# Editing a minibinder against a bacterial putative pre-16S rRNA nuclease

The target is a putative pre-16S rRNA nuclease from bacteria, or possibly one domain of it.

Target sequence: MRIIGLDVGERTIGLAVSDPFGWTAQGIETIRRKGDLAEDLDHLKRVISQYGVEKVVVGLPRNMNGTLGPSAQRAQEIAGIIGKETGLPVEMWDERLSTTAAERTLLEGNVRRAKRKQVIDQMAAVIILQGYLDFCGKNKSP

Starting binder sequence: GVEALLAYGRRELREEGFSDIVTQPQINQLRWLLNLFKDVMSPKGLERFAKEQVEIHKKRAAVNEAQLQ

Co-folded model of the target and the binder:
């Protein structure tokens, strides 16, 4: 099963896709949001068709205290629209489970502060999807 | 460089005995990550990062190999 992972931001949607077995995530591109959701969805549908995606995972960016802020609400709204427009199963995935590890890695690697956000933003879809795939792998029976 | 670290990753995963069908996606992810970080980490930092990722991949490969059956 090939799965696509989405990092929904204010100005971008980051895309990552799994291998056909749903084991390992790979970043593919970032959609620059144009202010017209229909255009963004058309772009996403083309990517879904190109890779033969059968499931969508959308990051849920909770606040540090666990509450849902505007970013999480935006992600949930877009996930609902994607499910209706594609007919594919859509699942939300809590980004907190993976984001802290990436930040720690960047700090340990001496990445300059100005570069950290840029790299994290480019990694975000991969982190979301890989966290979901790892969770599914650990919960599957032999 | 990146290709040398990828060769290291391939060798380490092969020495553990994991099949190529399991490990090729992991090498693809490693390549993508190394290309992302090569311009923002020192060469030693990138090497350390690659080694850490290979260890994570070994754990994933063990789980994924079991699913091939």
């Amino acid at each position: 099963m090939r799965i696509i992972g989405l990092d929904v931001g204010e100005r971008t949607i980051g895309l990552a896709v799994s291998d056909p077995f749903g084991w390992t995530a790979q970043g593919i591109e970032t959609i620059r949001r144009k202010g017209d959701l229909a255009e963004d969805l058309d772009h996403l549908k083309r990517v879904i068709s190109q890779y033969g995606v059968e499931k969508v995972v959308v990051g849920l960016p909770r606040n540090m205290n666990g509450t849902l802020g505007p970013s999480a609400q935006r992600a949930q709204e877009i996930a609902g629209i994607i499910g209706k427009e594609t007919g594919l199963p859509v699942e939300m995935w809590d980004e907190r489970l993976s984001t802290t590890a990436a930040e720690r890695t960047l700090l340990e690697g001496n990445v300059r502060r100005a570069k950290r956000k840029q790299v994290i933003d480019q990694m975000a879809a991969v982190i979301i999807l890989q966290g979901y795939l790892d969770f599914c792998g650990k919960n599957k029976s032999p | 460089g990146v290709e040398a670290l990828l060769a290291y990753g391939r060798r380490e995963l092969r020495e553990e005995g994991f099949s190529d069908i399991v490990t090729q996606p992991q090498i693809n992810q490693l390549r993508w990550l190394l290309n992302l970080f090569k311009d923002v980490m020192s060469p030693k930092g990138l090497e350390r990062f690659a080694k850490e990722q290979v260890e994570i991949h070994k754990k994933r490969a063990a789980v994924n190999e079991a699913q091939l059956q």

All structures and outcomes here are computed rather than measured, with each effect inferred by comparing predicted interfaces.

## 1. N28W and Q29L

For the N28W/Q29L mutant, the predicted strength of binding shrinks relative to the starting design, which is the first reference. In that design, binder Asn28 only grazes target Gln26, while its neighbour Gln29, also on helix 2, rests against target Thr24 and hydrogen-bonds to target Gln130 and the backbone of Ala25.

A leucine side chain cannot make those hydrogen bonds, which is a plausible cost. The mutant has no reliable pose, however, and the bulky tryptophan could also be responsible. Neither edit is kept.

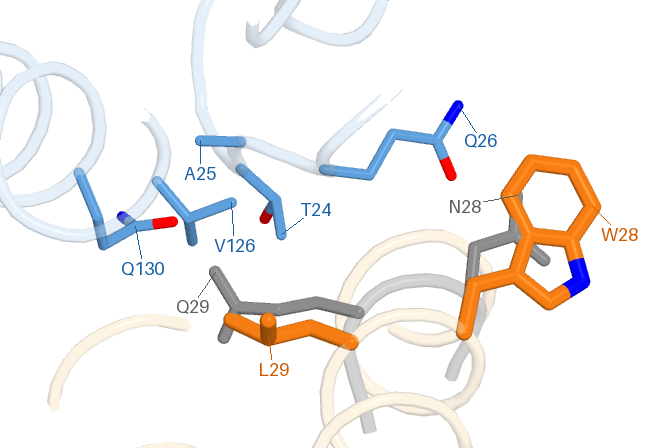
Q29L and N28W near target Thr24, Ala25, Gln26 and Gln130, with old side chains in gray, new ones in orange and target residues in blue. Dashes in these pictures mark polar contacts in a single prediction; a bond that most other predictions lack is treated as absent in the text.

## 2. L33G and R60L

The outcome of L33G with R60L is a predicted loss of binding, so the reference stays. Binder Leu33 makes only slight contact with target Met123. Binder Arg60, on helix 3, lies against target Gln130 and forms a salt bridge with Asp134.

Leucine gives up that charge pairing, and glycine tends to destabilize a helix. Either could matter, but the mutant's placement is too uncertain to show new contacts.

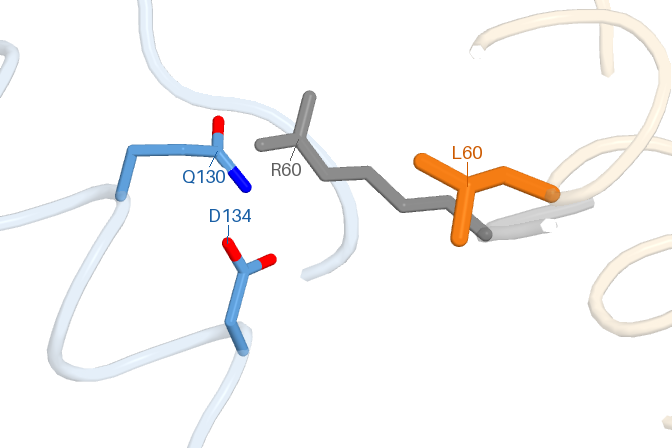
R60L beside target Gln130 and Asp134.

## 3. Q29W and M41T

The consequence of Q29W with M41T is weakened binding in the prediction, and both are dropped. Tryptophan puts a large ring where binder Gln29 makes its hydrogen bonds, and threonine shortens binder Met41, a loop residue that leans on target Val111. No dependable pose emerges, so crowding at position 29 is only a possible explanation.

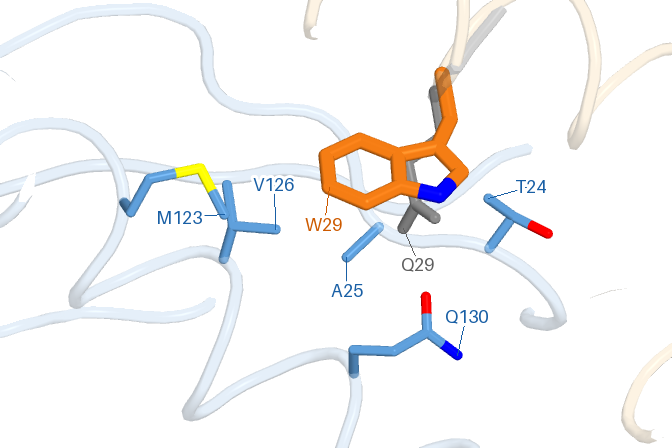
Q29W among target Thr24, Ala25, Met123, Val126 and Gln130.

## 4. M41A and R60L

For M41A with R60L, modelled binding strength falls sharply, and the reference is unchanged. Alanine removes most of the binder side chain that reaches target Val111, while leucine again cannot pair with target Asp134.

Disturbing two separate parts of the interface may explain the size of the drop. Without a trustworthy pose or single edits to compare, the loss cannot be divided between them.

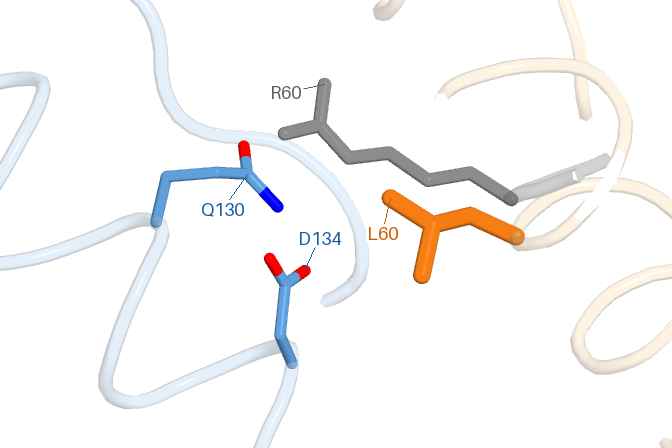
R60L with target Gln130 and Asp134.

## 5. W32K and R60T

The outcome of W32K with R60T is a large loss of predicted binding, and neither is carried forward. In the reference, binder Trp32 spreads its ring from helix 2 across target Gly27, Met123 and Val126.

Lysine offers this mostly nonpolar patch a narrow chain ending in a charge, which is likely a poor trade. Threonine also lacks the reach and charge of binder Arg60, and the mutant cannot be placed well enough to check either explanation.

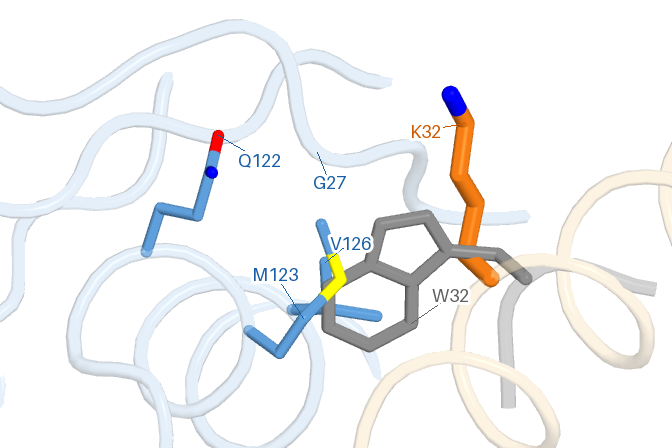
W32K facing target Gly27, Gln122, Met123 and Val126.

## 6. V40E and R60E

With V40E and R60E, computed binding is preserved. Binder Val40, in the loop, sits against target Val111, Lys115 and Val119. Glu40 instead contacts target Ala114, Arg116 and Val119 and hydrogen-bonds to the backbone of Lys115 and Arg116. Binder Glu60 replaces the salt bridge with a like charge near target Asp134.

The pose shifts too, bringing binder Phe37 and Met41 onto target Asn110. The new loop bonds may offset the repulsion, and the salt bridge appears dispensable in this setting. With no net gain, the reference stays.

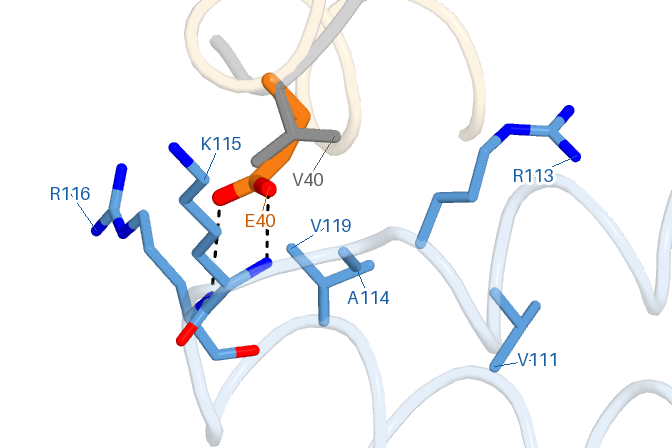
V40E beside target Val111, Ala114, Lys115, Arg116 and Val119.

## 7. L33I and F37R

For the L33I/F37R mutant, the predicted strength of binding persists. Binder Ile33 sits more firmly against target Met123 than leucine does. Binder Phe37, on helix 2, touches target Leu106, Val119 and Met123; Arg37 keeps Leu106 and Val119 and adds a hydrogen bond to the Leu106 backbone. Binder Leu36 loses target Val119.

Arginine's long aliphatic stem can apparently stand in for part of the ring, suggesting that this site need not be aromatic. The edits are not adopted.

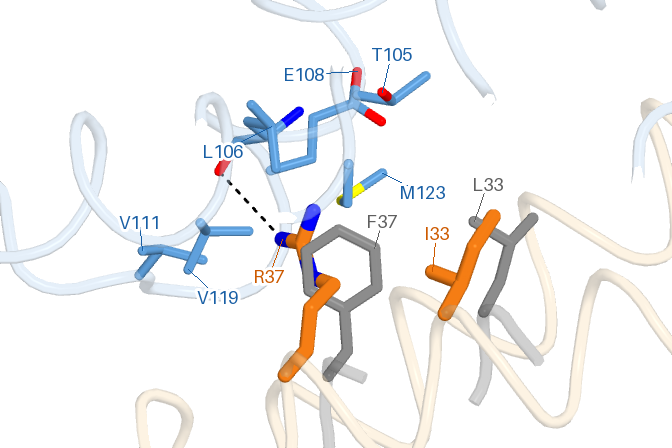
F37R and L33I near target Leu106, Val119 and Met123.

## 8. P25V and F37I

The outcome of P25V with F37I is a large predicted gain in binding. Binder Pro25, on helix 2, contacts target Asp19 and Thr24, and Val25 keeps both while adding Trp23. Binder Ile37 retains only target Leu106 from the phenylalanine's partners. Elsewhere, binder Trp32 gains target Gln26, binder Met41 loses target Val111, and binder Glu52 no longer sits near the like charge of target Glu108.

Valine adds nonpolar contact and restores the backbone NH that proline lacks, while a smaller residue at 37 may let the helix settle differently. Either could contribute. Both edits go into the new reference.

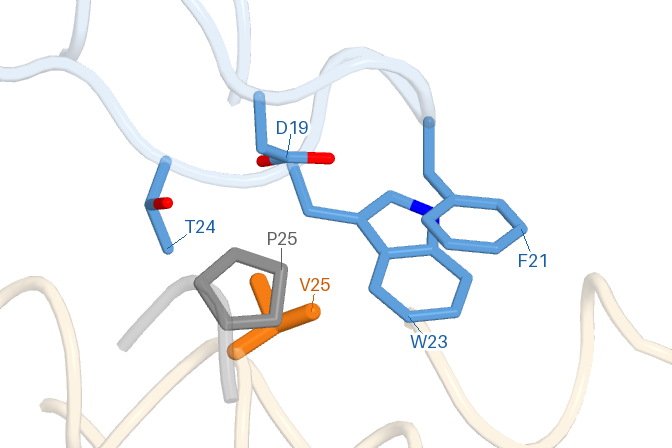
P25V against target Asp19, Phe21, Trp23 and Thr24.

## 9. V22W and L33N

The consequence of V22W with L33N is greatly weakened binding in the model, so both are discarded. Binder Trp22 contacts target Trp23 just as Val22 does, but binder Asn64 and Gln67 lose their hold on that ring. Binder Asn33 gives up the contact with target Met123 that Leu33 makes in this reference, and only brushes Val126.

The larger residue may displace the end of helix 3 from target Trp23, and a polar amide probably suits the nonpolar patch poorly. A new contact between binder Val63 and target Lys138 does not compensate.

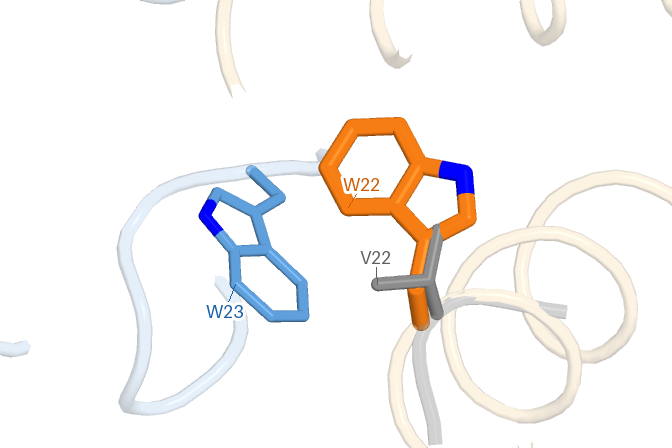
V22W next to target Trp23.

## 10. Q26H and G45A

For the Q26H/G45A mutant, the predicted strength of binding grows. Binder Gln26 hardly reaches target Thr24, whereas His26 rests against it. On helix 3, binder Gly45 has no consistent partner, and Ala45 just grazes target Asn110. Binder Met41 gains target Asn110 and Val111, and binder Phe49 gains target Leu107. In exchange, binder Gln29 loses its bond to target Gln130, and binder Leu36 loses target Val119.

Histidine's flat ring may give a better packing surface, and alanine generally favors a helix more than glycine does. This mutant becomes the reference.

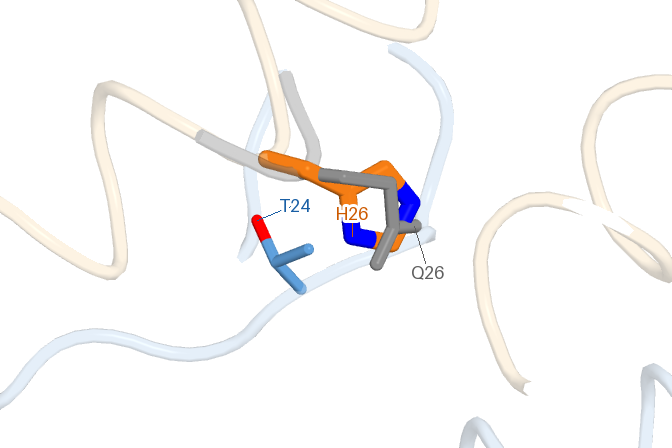
Q26H beside target Thr24.

## 11. V25W and A45M

The outcome of V25W with A45M is a loss of computed binding, and the reference stands. Binder Trp25 keeps the valine's contacts with target Asp19, Phe21 and Trp23 and adds Pro20. Binder Met45, despite its length, still only skims target Asn110.

Meanwhile, binder Met41 parts from target Val111, and binder Phe49 from target Leu107. The added bulk may buy local contact at the expense of fit elsewhere.

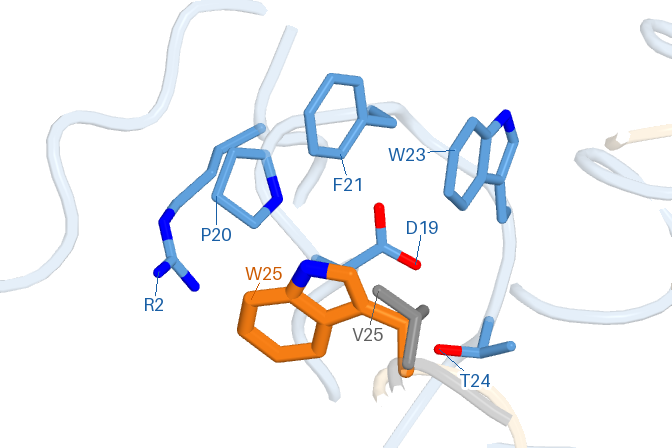
V25W among target Asp19, Pro20, Phe21 and Trp23.

## 12. A45L and V63E

A45L with V63E weakens predicted binding, and neither is kept. Binder Leu45 makes no more of target Asn110 than alanine does. Late in helix 3, binder Val63 sits on target Gly137, but Glu63 leaves it and only grazes Lys138. Binder Ile56 also loses target Glu103.

Trading a nonpolar contact for a charge with no firm partner could be the cost. So could bulk at 45, a feature shared with mutant 11.

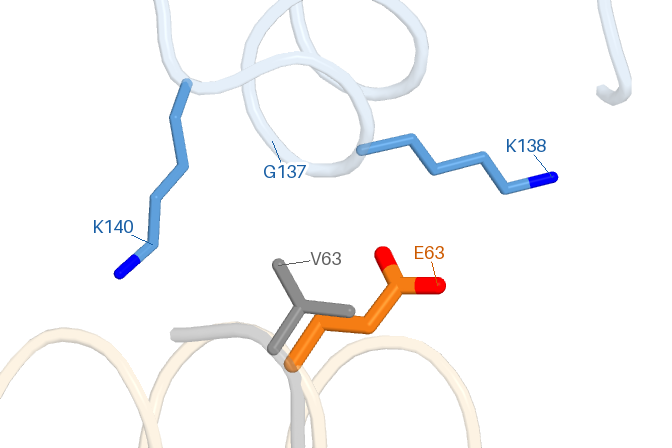
V63E near target Gly137, Lys138 and Lys140.

## 13. W32F and R48K

For W32F with R48K, the expected strength of binding shrinks, leaving the reference in place. Binder Phe32 covers target Gln26, Gly27, Met123 and Val126 as Trp32 does, but it has no ring NH and loses the hydrogen bond to the Gly27 backbone. On helix 3, binder Lys48 gives up the arginine's faint contact with target Asn110.

Binder Gln29 regains its bond to target Gln130, while binder Val25 loses target Phe21. Since position 48 is peripheral, the change of ring looks the likelier cause.

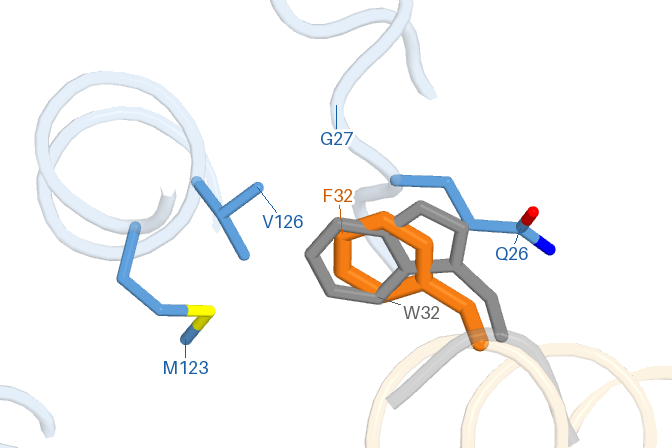
W32F against target Gln26, Gly27, Met123 and Val126.

## 14. Q29H and I37L

The outcome of Q29H with I37L is no real change in predicted binding. Binder His29 reproduces the glutamine's contact with target Thr24 and its hydrogen bond to the Ala25 backbone, which may be why it is tolerated. Binder Leu37 settles against target Leu107, which Ile37 only brushes.

Binder Glu52 gains target Leu106, but binder Trp32 loses its backbone bond and binder Leu36 leaves target Gln122 and Met123. These changes seem to cancel, and the reference stays.

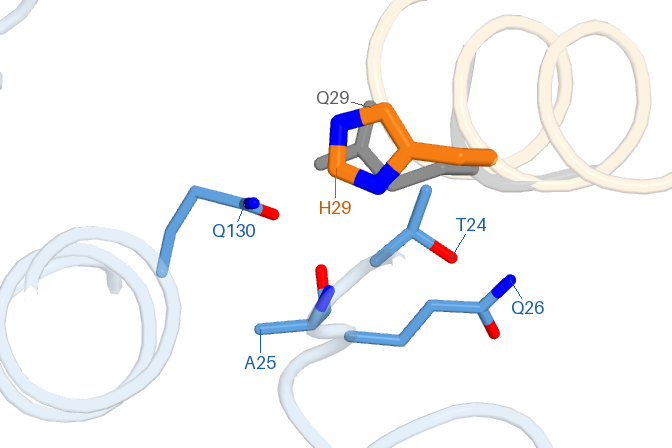
Q29H beside target Thr24, Ala25, Gln26 and Gln130.

## 15. I37V and V63R

The consequence of I37V with V63R is preserved binding in the model, and neither is adopted. Binder Val37, like isoleucine, lightly touches target Leu107 and Val119. Binder Arg63 keeps target Gly137, adds Lys138 and forms a salt bridge with Asp134, while binder Trp32 loses target Met123.

Salt bridges at the edge of an interface compete with water and often add little, and here the lost packing may absorb any benefit.

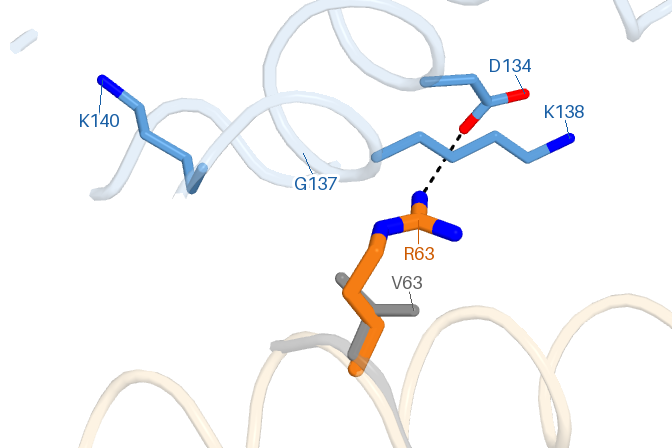
V63R with target Asp134, Gly137 and Lys138.

## 16. R48K and V63I

For the R48K/V63I mutant, computed binding strength holds steady, and the reference is retained. Binder Lys48 again lacks a stable partner, and binder Ile63 sits on target Gly137 as valine does. Because R48K is tolerated here, W32F becomes the more convincing explanation for mutant 13.

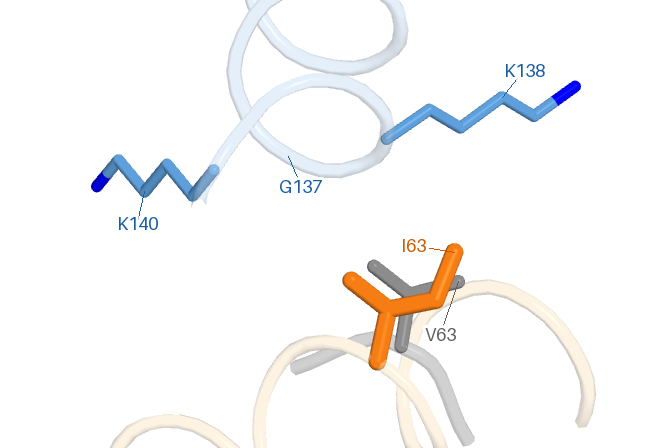
V63I near target Gly137, Lys138 and Lys140.

## 17. A45G and V63I

The outcome of A45G with V63I is essentially unchanged predicted binding, so the reference stays. Binder Gly45 loses the slight touch on target Asn110, and binder Ile63 again meets target Gly137.

Undoing G45A thus appears to cost little. That points to Q26H as the likelier source of the gain in mutant 10, although it is not tested alone.

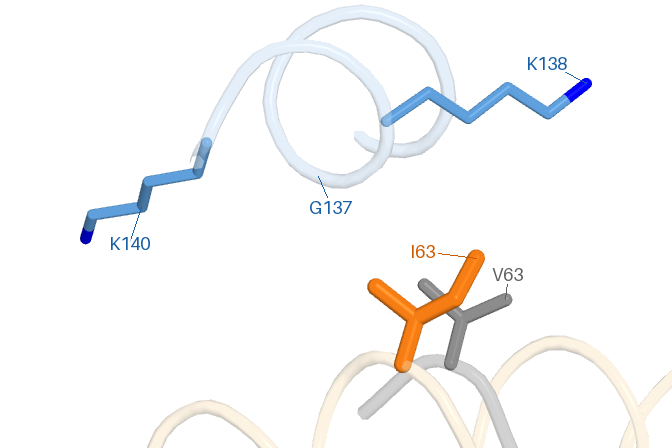
V63I alongside target Gly137, Lys138 and Lys140.

## 18. I56Y and N64I

The consequence of I56Y with N64I is weakened predicted binding, and both are dropped. On helix 3, binder Ile56 lies against target Glu103, whereas Tyr56 contacts Ala101 and hydrogen-bonds to Asp134. Binder Ile64 keeps the asparagine's contact with target Trp23.

Binder Arg60 loses its salt bridge to target Glu103 and its packing against Asp134, and binder Phe49 loses target Leu107. Tyrosine may be intruding on the arginine's arrangement. New hydrogen bonds from binder Gln29 to target Gln130 and from binder Gln67 to the target Gly137 backbone do not make up the difference.

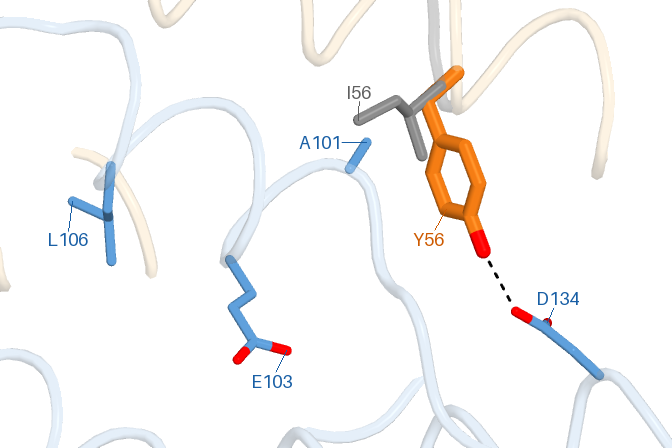
I56Y among target Ala101, Glu103, Leu106 and Asp134.

## The final design and what the target wants

The best design is mutant 10, which carries P25V, Q26H, F37I and G45A. It is predicted to bind far better than the starting design, and its interface is modelled with confidence.

Final binder sequence: GVEALLAYGRRELREEGFSDIVTQVHINQLRWLLNLIKDVMSPKALERFAKEQVEIHKKRAAVNEAQLQ

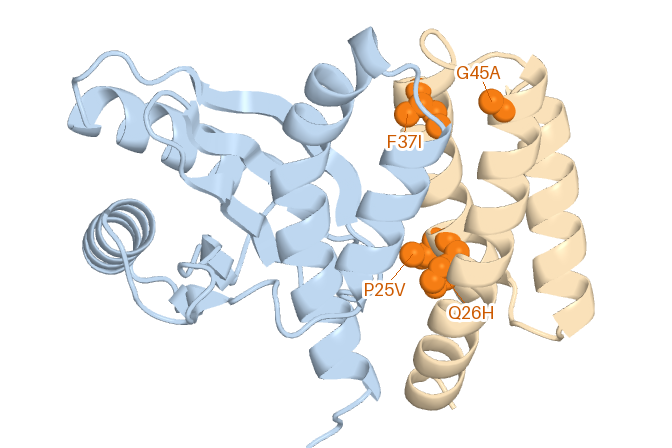
The whole final complex, with the target in pale blue, the binder in pale orange and side chains that differ from the start as orange spheres.

The predictions favor a binder whose helix 2 follows the target stretch from Asp19 to Gly27. Compact nonpolar residues, binder Ile21, Val22 and Val25, suit target Phe21 and Trp23, and binder His26 suits target Thr24. Position 29 accepts glutamine or histidine, both able to bond to the target Ala25 backbone. Tryptophan is preferred at 32, where it combines broad packing with a bond to the target Gly27 backbone. Aliphatic residues at 33 and 36 cover target Met123, and isoleucine, leucine or valine appears to serve at 37.

Beyond that helix, binder Val40 and Met41 gather around target Val111, and binder Phe49 meets target Leu107. Binder Ile56 and Arg60 engage target Glu103, with the arginine also pairing with Asp134, and binder Asn64 and Gln67 hold target Trp23. Binder positions 48 and 63 tolerate conservative changes.

The predictions lean against tryptophan at binder positions 22, 25 or 29, large residues at 45, tyrosine at 56, glycine or asparagine at 33, and glutamate at 63. Shortening Met41 or making position 60 uncharged also accompanies losses. Each of these comes paired with another edit, so the individual warnings are inferences. Overall, the predictions favor modest edits that improve local fit while leaving the rest of the interface seated.